# Mutations in an antibody Fv modelled against a lipoyl domain-containing protein

The target is a lipoyl domain-containing protein from Pseudomonadota. Its site spans strands and loops that present aliphatic side chains, exposed backbone and basic residues.

Target: MSAVSLNVDAWKDIDPATEALVDKWLVAEGAAVRAGQVLANVVLVKSNMDVVAPASGRLERILVKPGETFGKGKPIAELKESA

Starting Fv: VH: QVQLVQSGAEVKKPGSSVKVSCKASGGTSSVYAFGWVRQAPGQGLEWVGSVFLSVGVTNYARKFQGRVTITADKSSNIAYMELTSLRFEDTAVYYCAREEYIDYDDDTPGSSIQMVVWGQGTTVTVSS VL: QSALTQPPSASGSPGQSVTISCTGTYNDVDDFDFVSWYQQHAGKVPKLMIFEVNKRLSGVPDRFSGSKSGNTASLTVSGLQAEDEADYYCSSLGDTDEDEVFGGGTKLTVL

Predicted structure:
């Protein structure tokens, strides 16, 4: 299992305690995903950002739903990597 | 309605290079990815590679690694595939495809990203 | 080289069902849950029909169905019609670092 997360570099020059908001998921749980594919749109301090798949595989579980927030470094989903 | 229009046919000599363009037009949604697939005369489909536009990630079939470069201009929705050191066996029709999240809309997540819309193909002939 | 094996041809009469197989060599058979099927008529561009084993793209008739058991995926065309005569390709995850691989294709003839 690999964690899907917003790159922590997004918090450069931002209070590290600031939370991001999940705007929407482009794919549902169980979908096949490919490395570099956009999985979710998120907002951090009014900036719209994409969260991409770190590897190819299956999106096993969404941890942070649309409208929920998450802290720096927190996973928003779990990915089962393909072999 | 989304359409993909590819550049015209090319005749090239062995050892040279070719760069095929693919322009996406129509529709209201952003282009997420382009895929490239080729088909030699009388042969099957062969995946060449892809590019994801958000972060510029490219993936190439091992057979083409080192000879292919796939790029995209997000602002114009044009993708390019350049193949170098051409050989006779590179003679083929080269297709681009726009990859889409199936059943995705504003409030409903879709299924996997797939090559849904295809260009008309670009014939590349490698001959002396 | 293709990692996916298809029979080179298949045939059936109008109204019959024909099944086309696609065999991979995945160590984890769940990685073959990403199989797709494409139809290509002579002289035309490929068209996606089925994705994720058994999901039909909108507009694809329900007489086209997909299934998978272990490392073998199947496309079944029921109620065979003359316009179903085409080449059919499966695709799925490629080797390490490759996003996709195609099968060699199956020419379906309607007798």
């Amino acid at each position: 299992m690999s964690a899907v997360s917003l790159n922590v570099d997004a918090w450069k020059d931002i209070d590290p305690a600031t939370e991001a908001l999940v705007d929407k998921w482009l794919v549902a749980e169980g979908a096949a995903v490919r490395a570099g594919q956009v999985l979710a749109n998120v907002v951090l301090v009014k900036s719209n950002m994409d969260v991409v798949a770190p590897a190819s595989g299956r999106l096993e579980r969404i941890l942070v739903k649309p409208g929920e927030t998450f802290g720096k470094g927190k996973p928003i989903a779990e990915l089962k990597e393909s072999a | 309605q989304v359409q993909l229009v590819q550049s015209g046919a090319e005749v090239k000599k062995p050892g040279s290079s070719v760069k095929v363009s693919c322009k996406a037009s129509g529709g209201t949604s952003s282009v997420y990815a382009f895929g490239w697939v080729r088909q030699a005369p009388g042969q099957g489909l062969e995946w060449v590679g892809s590019v994801f536009l958000s972060v510029g990630v490219t993936n190439y079939a091992r057979k083409f690694q080192g000879r292919v470069t796939i790029t995209a201009d997000k602002s114009s929705n044009i993708a390019y595939m350049e193949l170098t050191s051409l050989r006779f066996e590179d003679t083929a029709v080269y297709y681009c495809a726009r990859e889409e999240y199936i059943d995705y809309d504003d409030d409903t997540p879709g299924s996997s990203i797939q090559m849904v819309v295809w260009g008309q193909g670009t014939t590349v002939t490698v001959s002396s | 080289q293709s990692a996916l094996t298809q029979p080179p041809s298949a045939s059936g009469s109008p109204g019959q069902s024909v099944t086309i197989s696609c065999t991979g060599t995945y160590n984890d058979v769940d990685d073959f849950d990403f199989v797709s099927w494409y139809q290509q008529h002579a002289g035309k561009v490929p068209k996606l029909m089925i994705f994720e084993v058994n999901k039909r793209l909108s507009g694809v008739p329900d007489r086209f169905s997909g299934s998978k058991s272990g490392n073998t995926a199947s496309l079944t065309v029921s109620g065979l019609q003359a316009e179903d005569e085409a080449d059919y390709y499966c695709s799925s995850l490629g080797d390490t670092d490759e996003d996709e691989v195609f099968g060699g294709g199956t020419k379906l003839t309607v007798l």

All structures and outcomes are computed, not measured, and reflect how a predictive model rates each interface. Numbering is sequential along each chain. Each design is built on and compared with the best design so far, and only improvements are carried forward.

## Heavy-chain F52A

Relative to the starting design, F52A is predicted to strongly disfavor complex formation. Phe52 in CDR-H2 rests against target Arg34, Gly36 and Gln37. Alanine yields no reliable pose, suggesting that the ring helps seat the antibody.

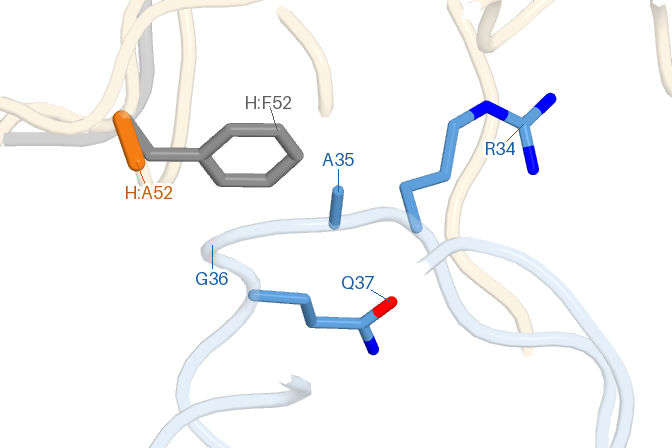
Heavy-chain F52A, with the old side chain gray, the new one orange, and target Arg34 to Gln37 blue. In every panel, a dashed line is a polar contact in that particular model; the description keeps to bonds found in a majority of the models.

## Heavy-chain Y101R

For Y101R, the computed call is worse. Tyr101 in CDR-H3 covers target Leu26, Val27 and Gln37 and hydrogen-bonds to the Val38 backbone. The mutant cannot be placed confidently; a charge probably suits this largely nonpolar patch poorly.

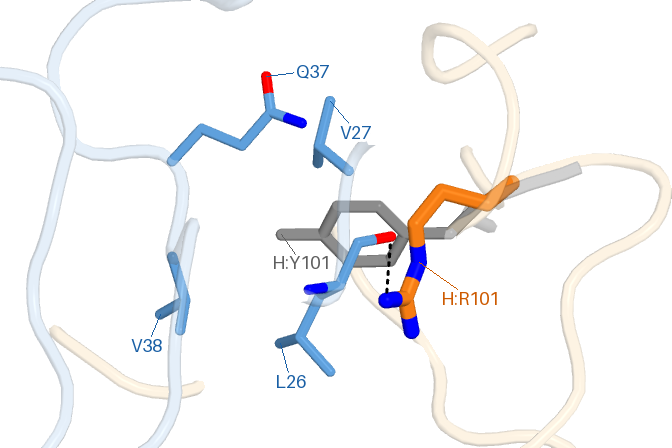
Heavy-chain Y101R with target Leu26, Val27, Gln37 and Val38.

## Heavy-chain S112D

With S112D, the antibody is expected to bind less tightly. Ser112 in CDR-H3 lies against target Ala32. The pose becomes uncertain with aspartate, perhaps because a carboxylate is costly to bury there.

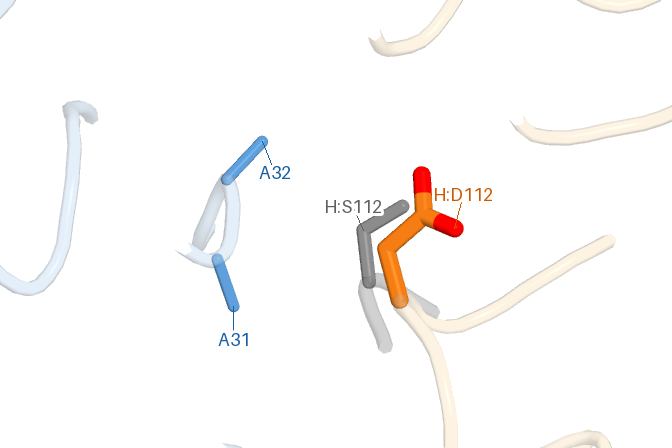
Heavy-chain S112D with target Ala31 and Ala32.

## Heavy-chain V55T + light-chain L93H

The predicted effect of V55T + L93H is an improvement, and both are kept. In CDR-H2, Val55 touches target Val52, whereas the similarly sized but polar Thr55 hydrogen-bonds to the target Gly36 backbone. In CDR-L3, Leu93 grazes target Ser82 and His93 has no stable partner. Heavy-chain Tyr101 gains a hydrogen bond to target Gln37, while heavy-chain Ser54 loses one to target Asp50. The threonine hydroxyl plausibly helps, but neither mutation is tested alone.

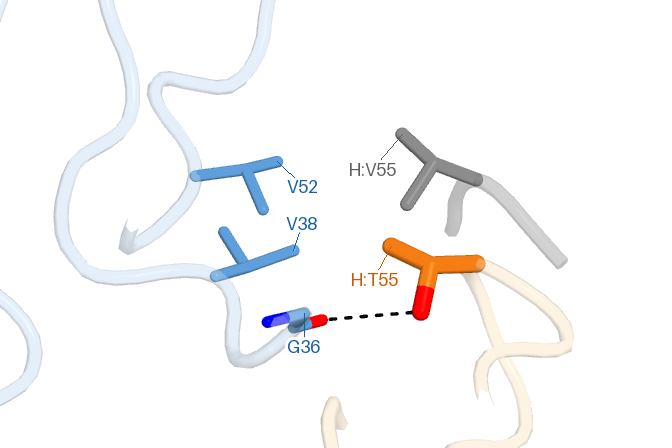
Heavy-chain V55T with target Gly36, Val38 and Val52.

## Light-chain D33R + D95Y

In the model, D33R + D95Y seems to disfavor complex formation. Asp33 in CDR-L1 forms a salt bridge with target Arg58, whereas Arg33 puts a potentially repulsive positive charge beside it. Position 95 only brushes the target's C-terminus with either residue.

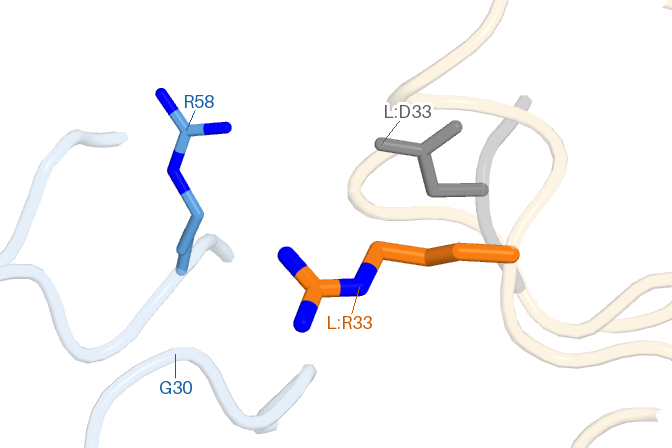
Light-chain D33R with target Gly30 and Arg58.

## Heavy-chain S54H + light-chain D30Y

The prediction for S54H + D30Y is far worse. Ser54 skims target Val38, and the Asp30 backbone hydrogen-bonds to target Arg58; neither replacement holds a contact. CDR-H3 also loses interactions with target Lys24, Leu26 and Ala32, suggesting a wider disturbance.

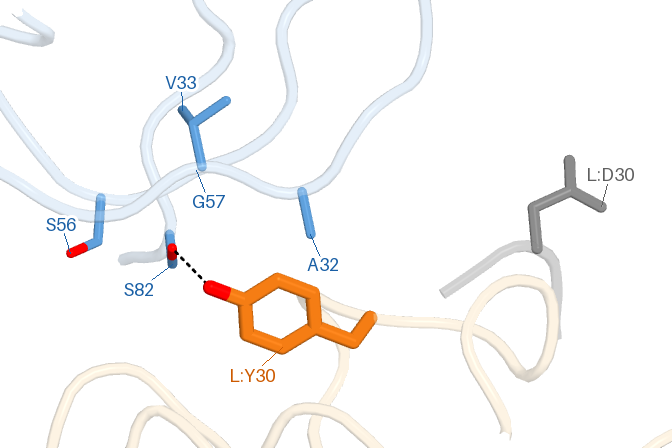
Light-chain D30Y near target Ala32, Ser56 and Ser82, with the old binder overlaid on the new pose.

## Heavy-chain F52V + D106E

With F52V + D106E, weaker binding is expected. Val52 scarcely reaches the target loop that phenylalanine covers, and Glu106 loses the salt bridge from Asp106 to target Lys24. As with alanine, a smaller residue at 52 appears insufficient, though either mutation may contribute.

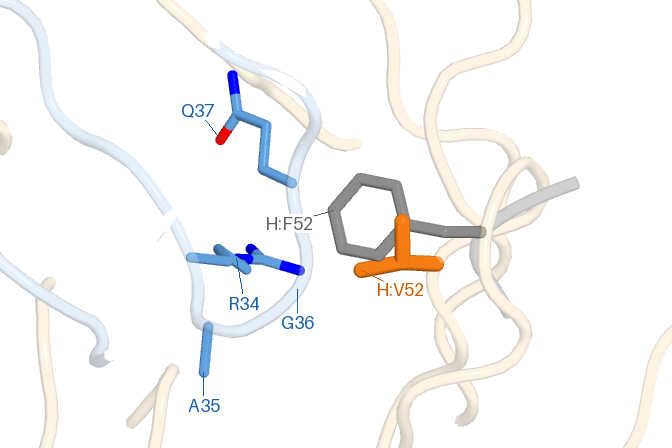
Heavy-chain F52V with target Arg34 to Gln37.

## Heavy-chain V31N

The modelled effect of V31N is an improvement, and it is carried forward. This CDR-H1 position contacts target Leu26 with either side chain, while light-chain Asp99 loses its salt bridge to target Arg34. The contacts do not explain the gain.

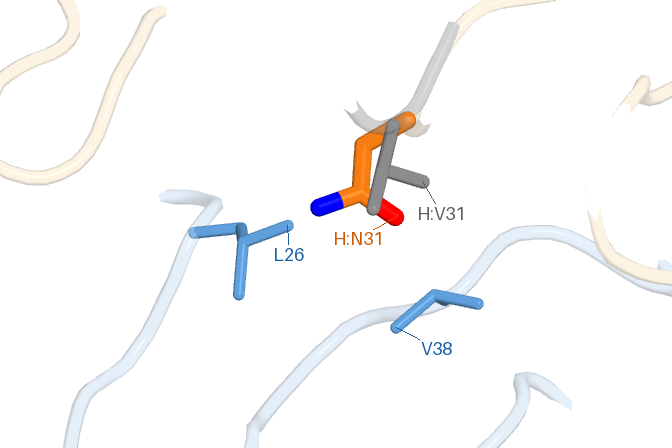
Heavy-chain V31N with target Leu26 and Val38.

## Light-chain D30E

Relative to the best design so far, D30E is predicted to strongly disfavor complex formation. Glutamate adds a methylene but preserves the charge and the backbone hydrogen bond to target Arg58, leaving the drop unexplained.

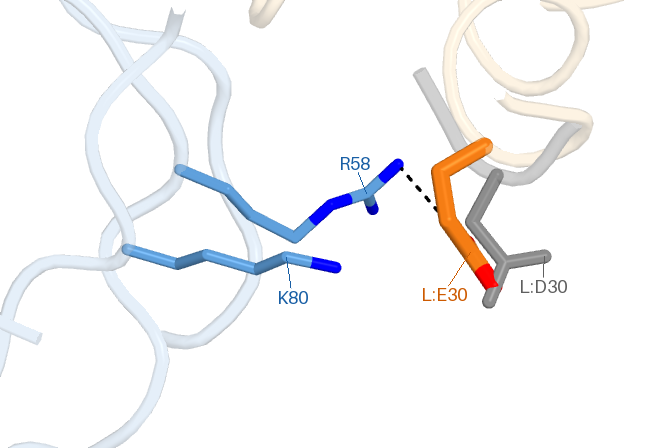
Light-chain D30E with target Arg58 and Lys80.

## Heavy-chain I113T + light-chain D99E

For I113T + D99E, the computed call is far worse. Ile113 and Asp99 lie against target Arg34, and Asp99 hydrogen-bonds to target Ser56. Thr113 merely grazes target Gln37, and Glu99 has no lasting contact. The fit around Arg34 probably depends on shape as well as charge.

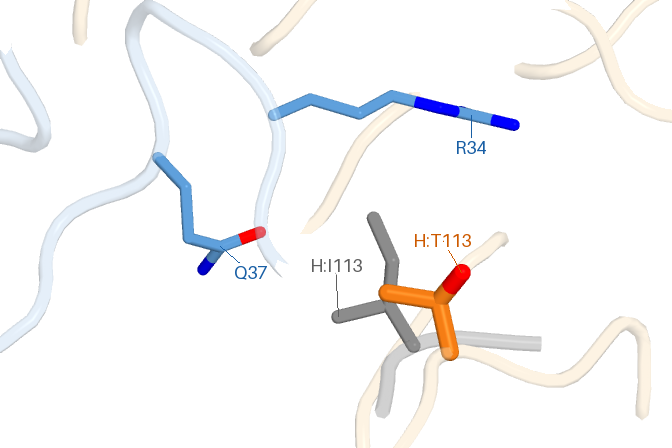
Heavy-chain I113T with target Arg34 and Gln37.

## Heavy-chain T55P + light-chain D33S

With T55P + D33S, the antibody is expected to bind much less tightly. Proline cannot donate threonine's hydrogen bond to target Gly36, and serine gives up the salt bridge to target Arg58. Light-chain Phe34 also leaves target Ala32 and Arg58. Any of these losses could matter.

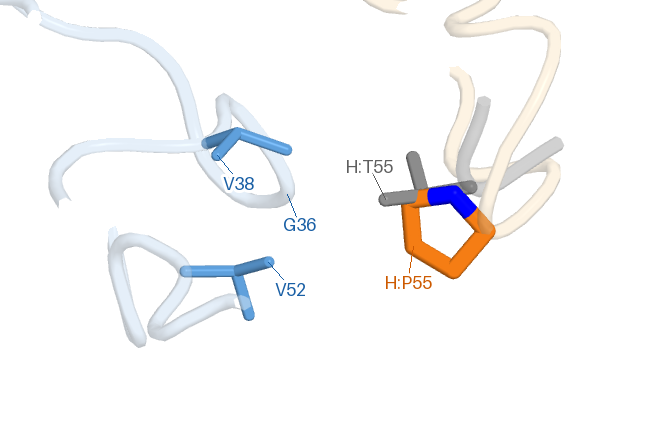
Heavy-chain T55P with target Gly36, Val38 and Val52.

## Heavy-chain E99W + P109Y

The predicted effect of E99W + P109Y is a large reduction in binding. Trp99 touches target Arg34 but lacks glutamate's salt bridge to it. Pro109 sits on target Trp25, Val27 and Ala28, whereas Tyr109 meets Trp25, Ile62 and Pro66. The antibody shifts, possibly to accommodate the bulkier CDR-H3.

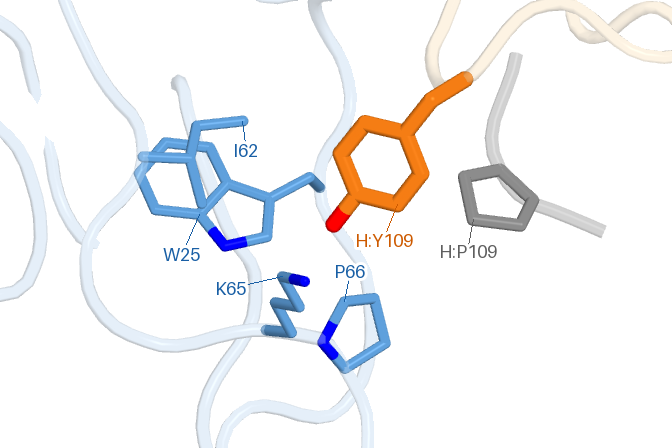
Heavy-chain P109Y near target Trp25, Ile62 and Pro66, with the old binder overlaid on the new pose.

## Heavy-chain T55L + light-chain D99T

In the model, T55L + D99T seems to strongly disfavor complex formation. Leucine lacks threonine's hydroxyl for bonding to target Gly36, and Thr99 removes a negative charge beside target Arg34. No dependable pose emerges, so these explanations are tentative.

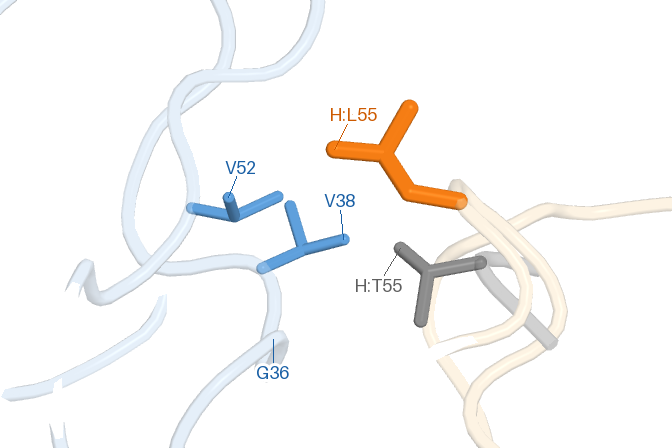
Heavy-chain T55L with target Gly36, Val38 and Val52.

## Heavy-chain Y101L + light-chain D95L

The prediction for Y101L + D95L is far better, and both are kept. Leu101 retains contact with target Leu26 and Val27 but gives up tyrosine's hydrogen bonds to Gln37 and Val38. Asp95 brushes target Ala83, while Leu95 has no regular partner. Heavy-chain Ser50 and Asn59 now engage target Arg34, and Asn59 bonds to the target Ala35 backbone, although light-chain salt bridges to target Arg34 and Lys80 disappear. Leucine may suit the aliphatic patch and let CDR-H2 settle closer, but the gain belongs to the pair.

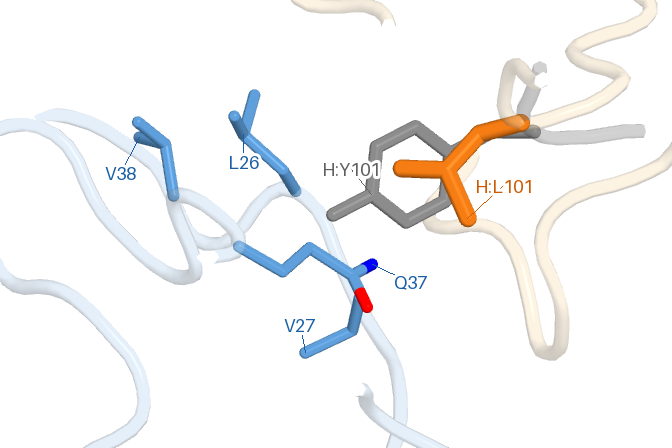
Heavy-chain Y101L with target Leu26, Val27, Gln37 and Val38.

## Heavy-chain F52Y + G110D

With F52Y + G110D, much weaker binding is expected. Tyr52 stays on target Gly36 and Gln37 but loses Arg34. Gly110 pairs with the backbone of target Leu26 and Ala28, whereas Asp110 holds only Ala28. A side chain may hinder this close approach.

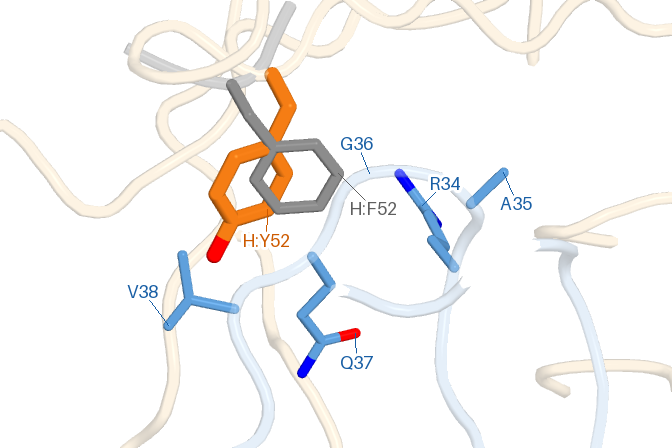
Heavy-chain F52Y with target Arg34 to Val38.

## Heavy-chain S50D + N59F

The modelled effect of S50D + N59F is a large reduction in binding. Asp50 turns serine's hydrogen bond with target Arg34 into a salt bridge, while Phe59 touches target Ala35 without asparagine's bond to its backbone. The pose moves, and heavy-chain Glu99 and light-chain Asp99 lose interactions with target Arg34. The new bridge may come at the expense of existing partners.

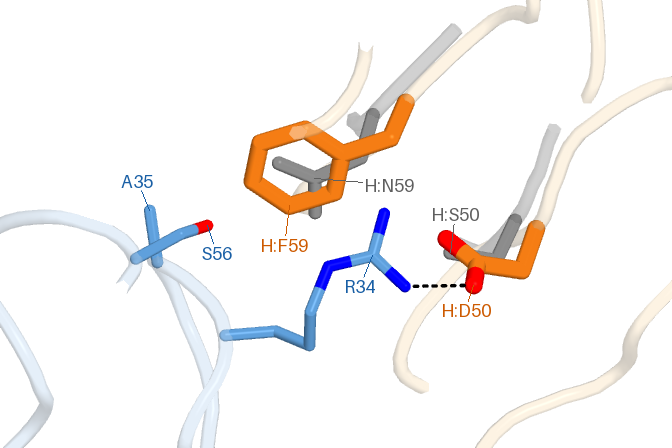
Heavy-chain S50D + N59F with target Arg34, Ala35 and Ser56.

## Heavy-chain S54V + light-chain F34L

S54V + F34L is predicted to disfavor complex formation. Position 54 stays marginal with either residue. Phe34 in CDR-L1 spans target Ala31, Ala32 and Arg58, but leucine reaches only Ala32, making the lost ring the likelier cause.

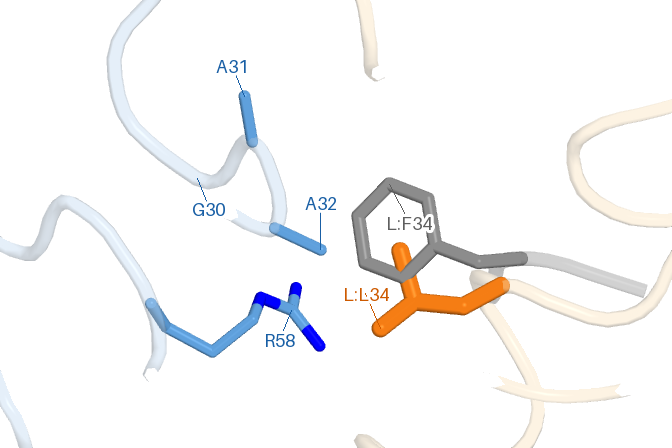
Light-chain F34L with target Ala31, Ala32 and Arg58.

## Light-chain D33N

For D33N, the computed call is no clear difference, so Asp33 stays. Asparagine loses the salt bridge to target Arg58, while heavy-chain Asp106 gains one to target Lys24. The Asp33 bridge thus appears dispensable or compensated here.

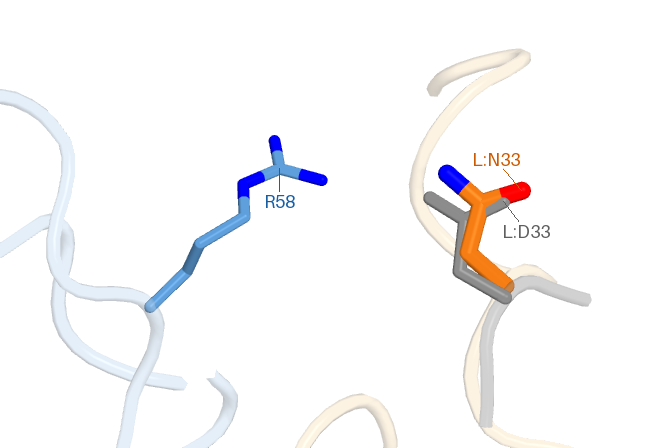
Light-chain D33N with target Arg58.

## The resulting design

The best design overall combines heavy-chain V31N + V55T + Y101L with light-chain L93H + D95L. It is predicted to bind far better than the starting Fv, through a confidently modelled interface.

Final Fv: VH: QVQLVQSGAEVKKPGSSVKVSCKASGGTSSNYAFGWVRQAPGQGLEWVGSVFLSTGVTNYARKFQGRVTITADKSSNIAYMELTSLRFEDTAVYYCAREELIDYDDDTPGSSIQMVVWGQGTTVTVSS VL: QSALTQPPSASGSPGQSVTISCTGTYNDVDDFDFVSWYQQHAGKVPKLMIFEVNKRLSGVPDRFSGSKSGNTASLTVSGLQAEDEADYYCSSHGLTDEDEVFGGGTKLTVL

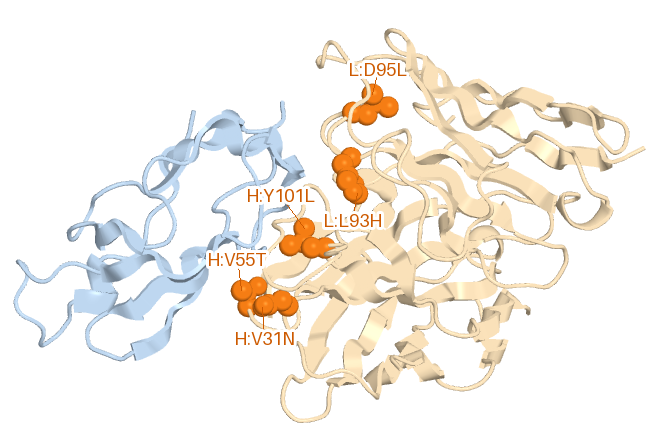
The final complex, with the target pale blue, the binder pale orange and mutated side chains as orange spheres.

## What the target wants from a binder

The predictions favor enclosing target Arg34 with heavy-chain Glu99 for charge pairing, Phe52 for aromatic packing, and the neutral polar Ser50 and Asn59, alongside light-chain Asp99. Exposed target backbone suits hydrogen bonds from heavy-chain Thr55 and Asn59 and from the main chain of Gly110 and Ser111. Target Leu26 and Val27 suit a nonpolar residue such as heavy-chain Leu101, with compact Pro109 nearby, while the ring of light-chain Phe34 covers target Ala31, Ala32 and Arg58. Many of these preferences rest on paired mutations, and those for heavy-chain Asn31 and light-chain Asp30 lack a clear structural explanation.

The predictions argue against shrinking heavy-chain Phe52, placing arginine at heavy-chain 101 or light-chain 33, adding aspartate at heavy-chain 110 or 112, and crowding target Arg34 with extra bulk or charge.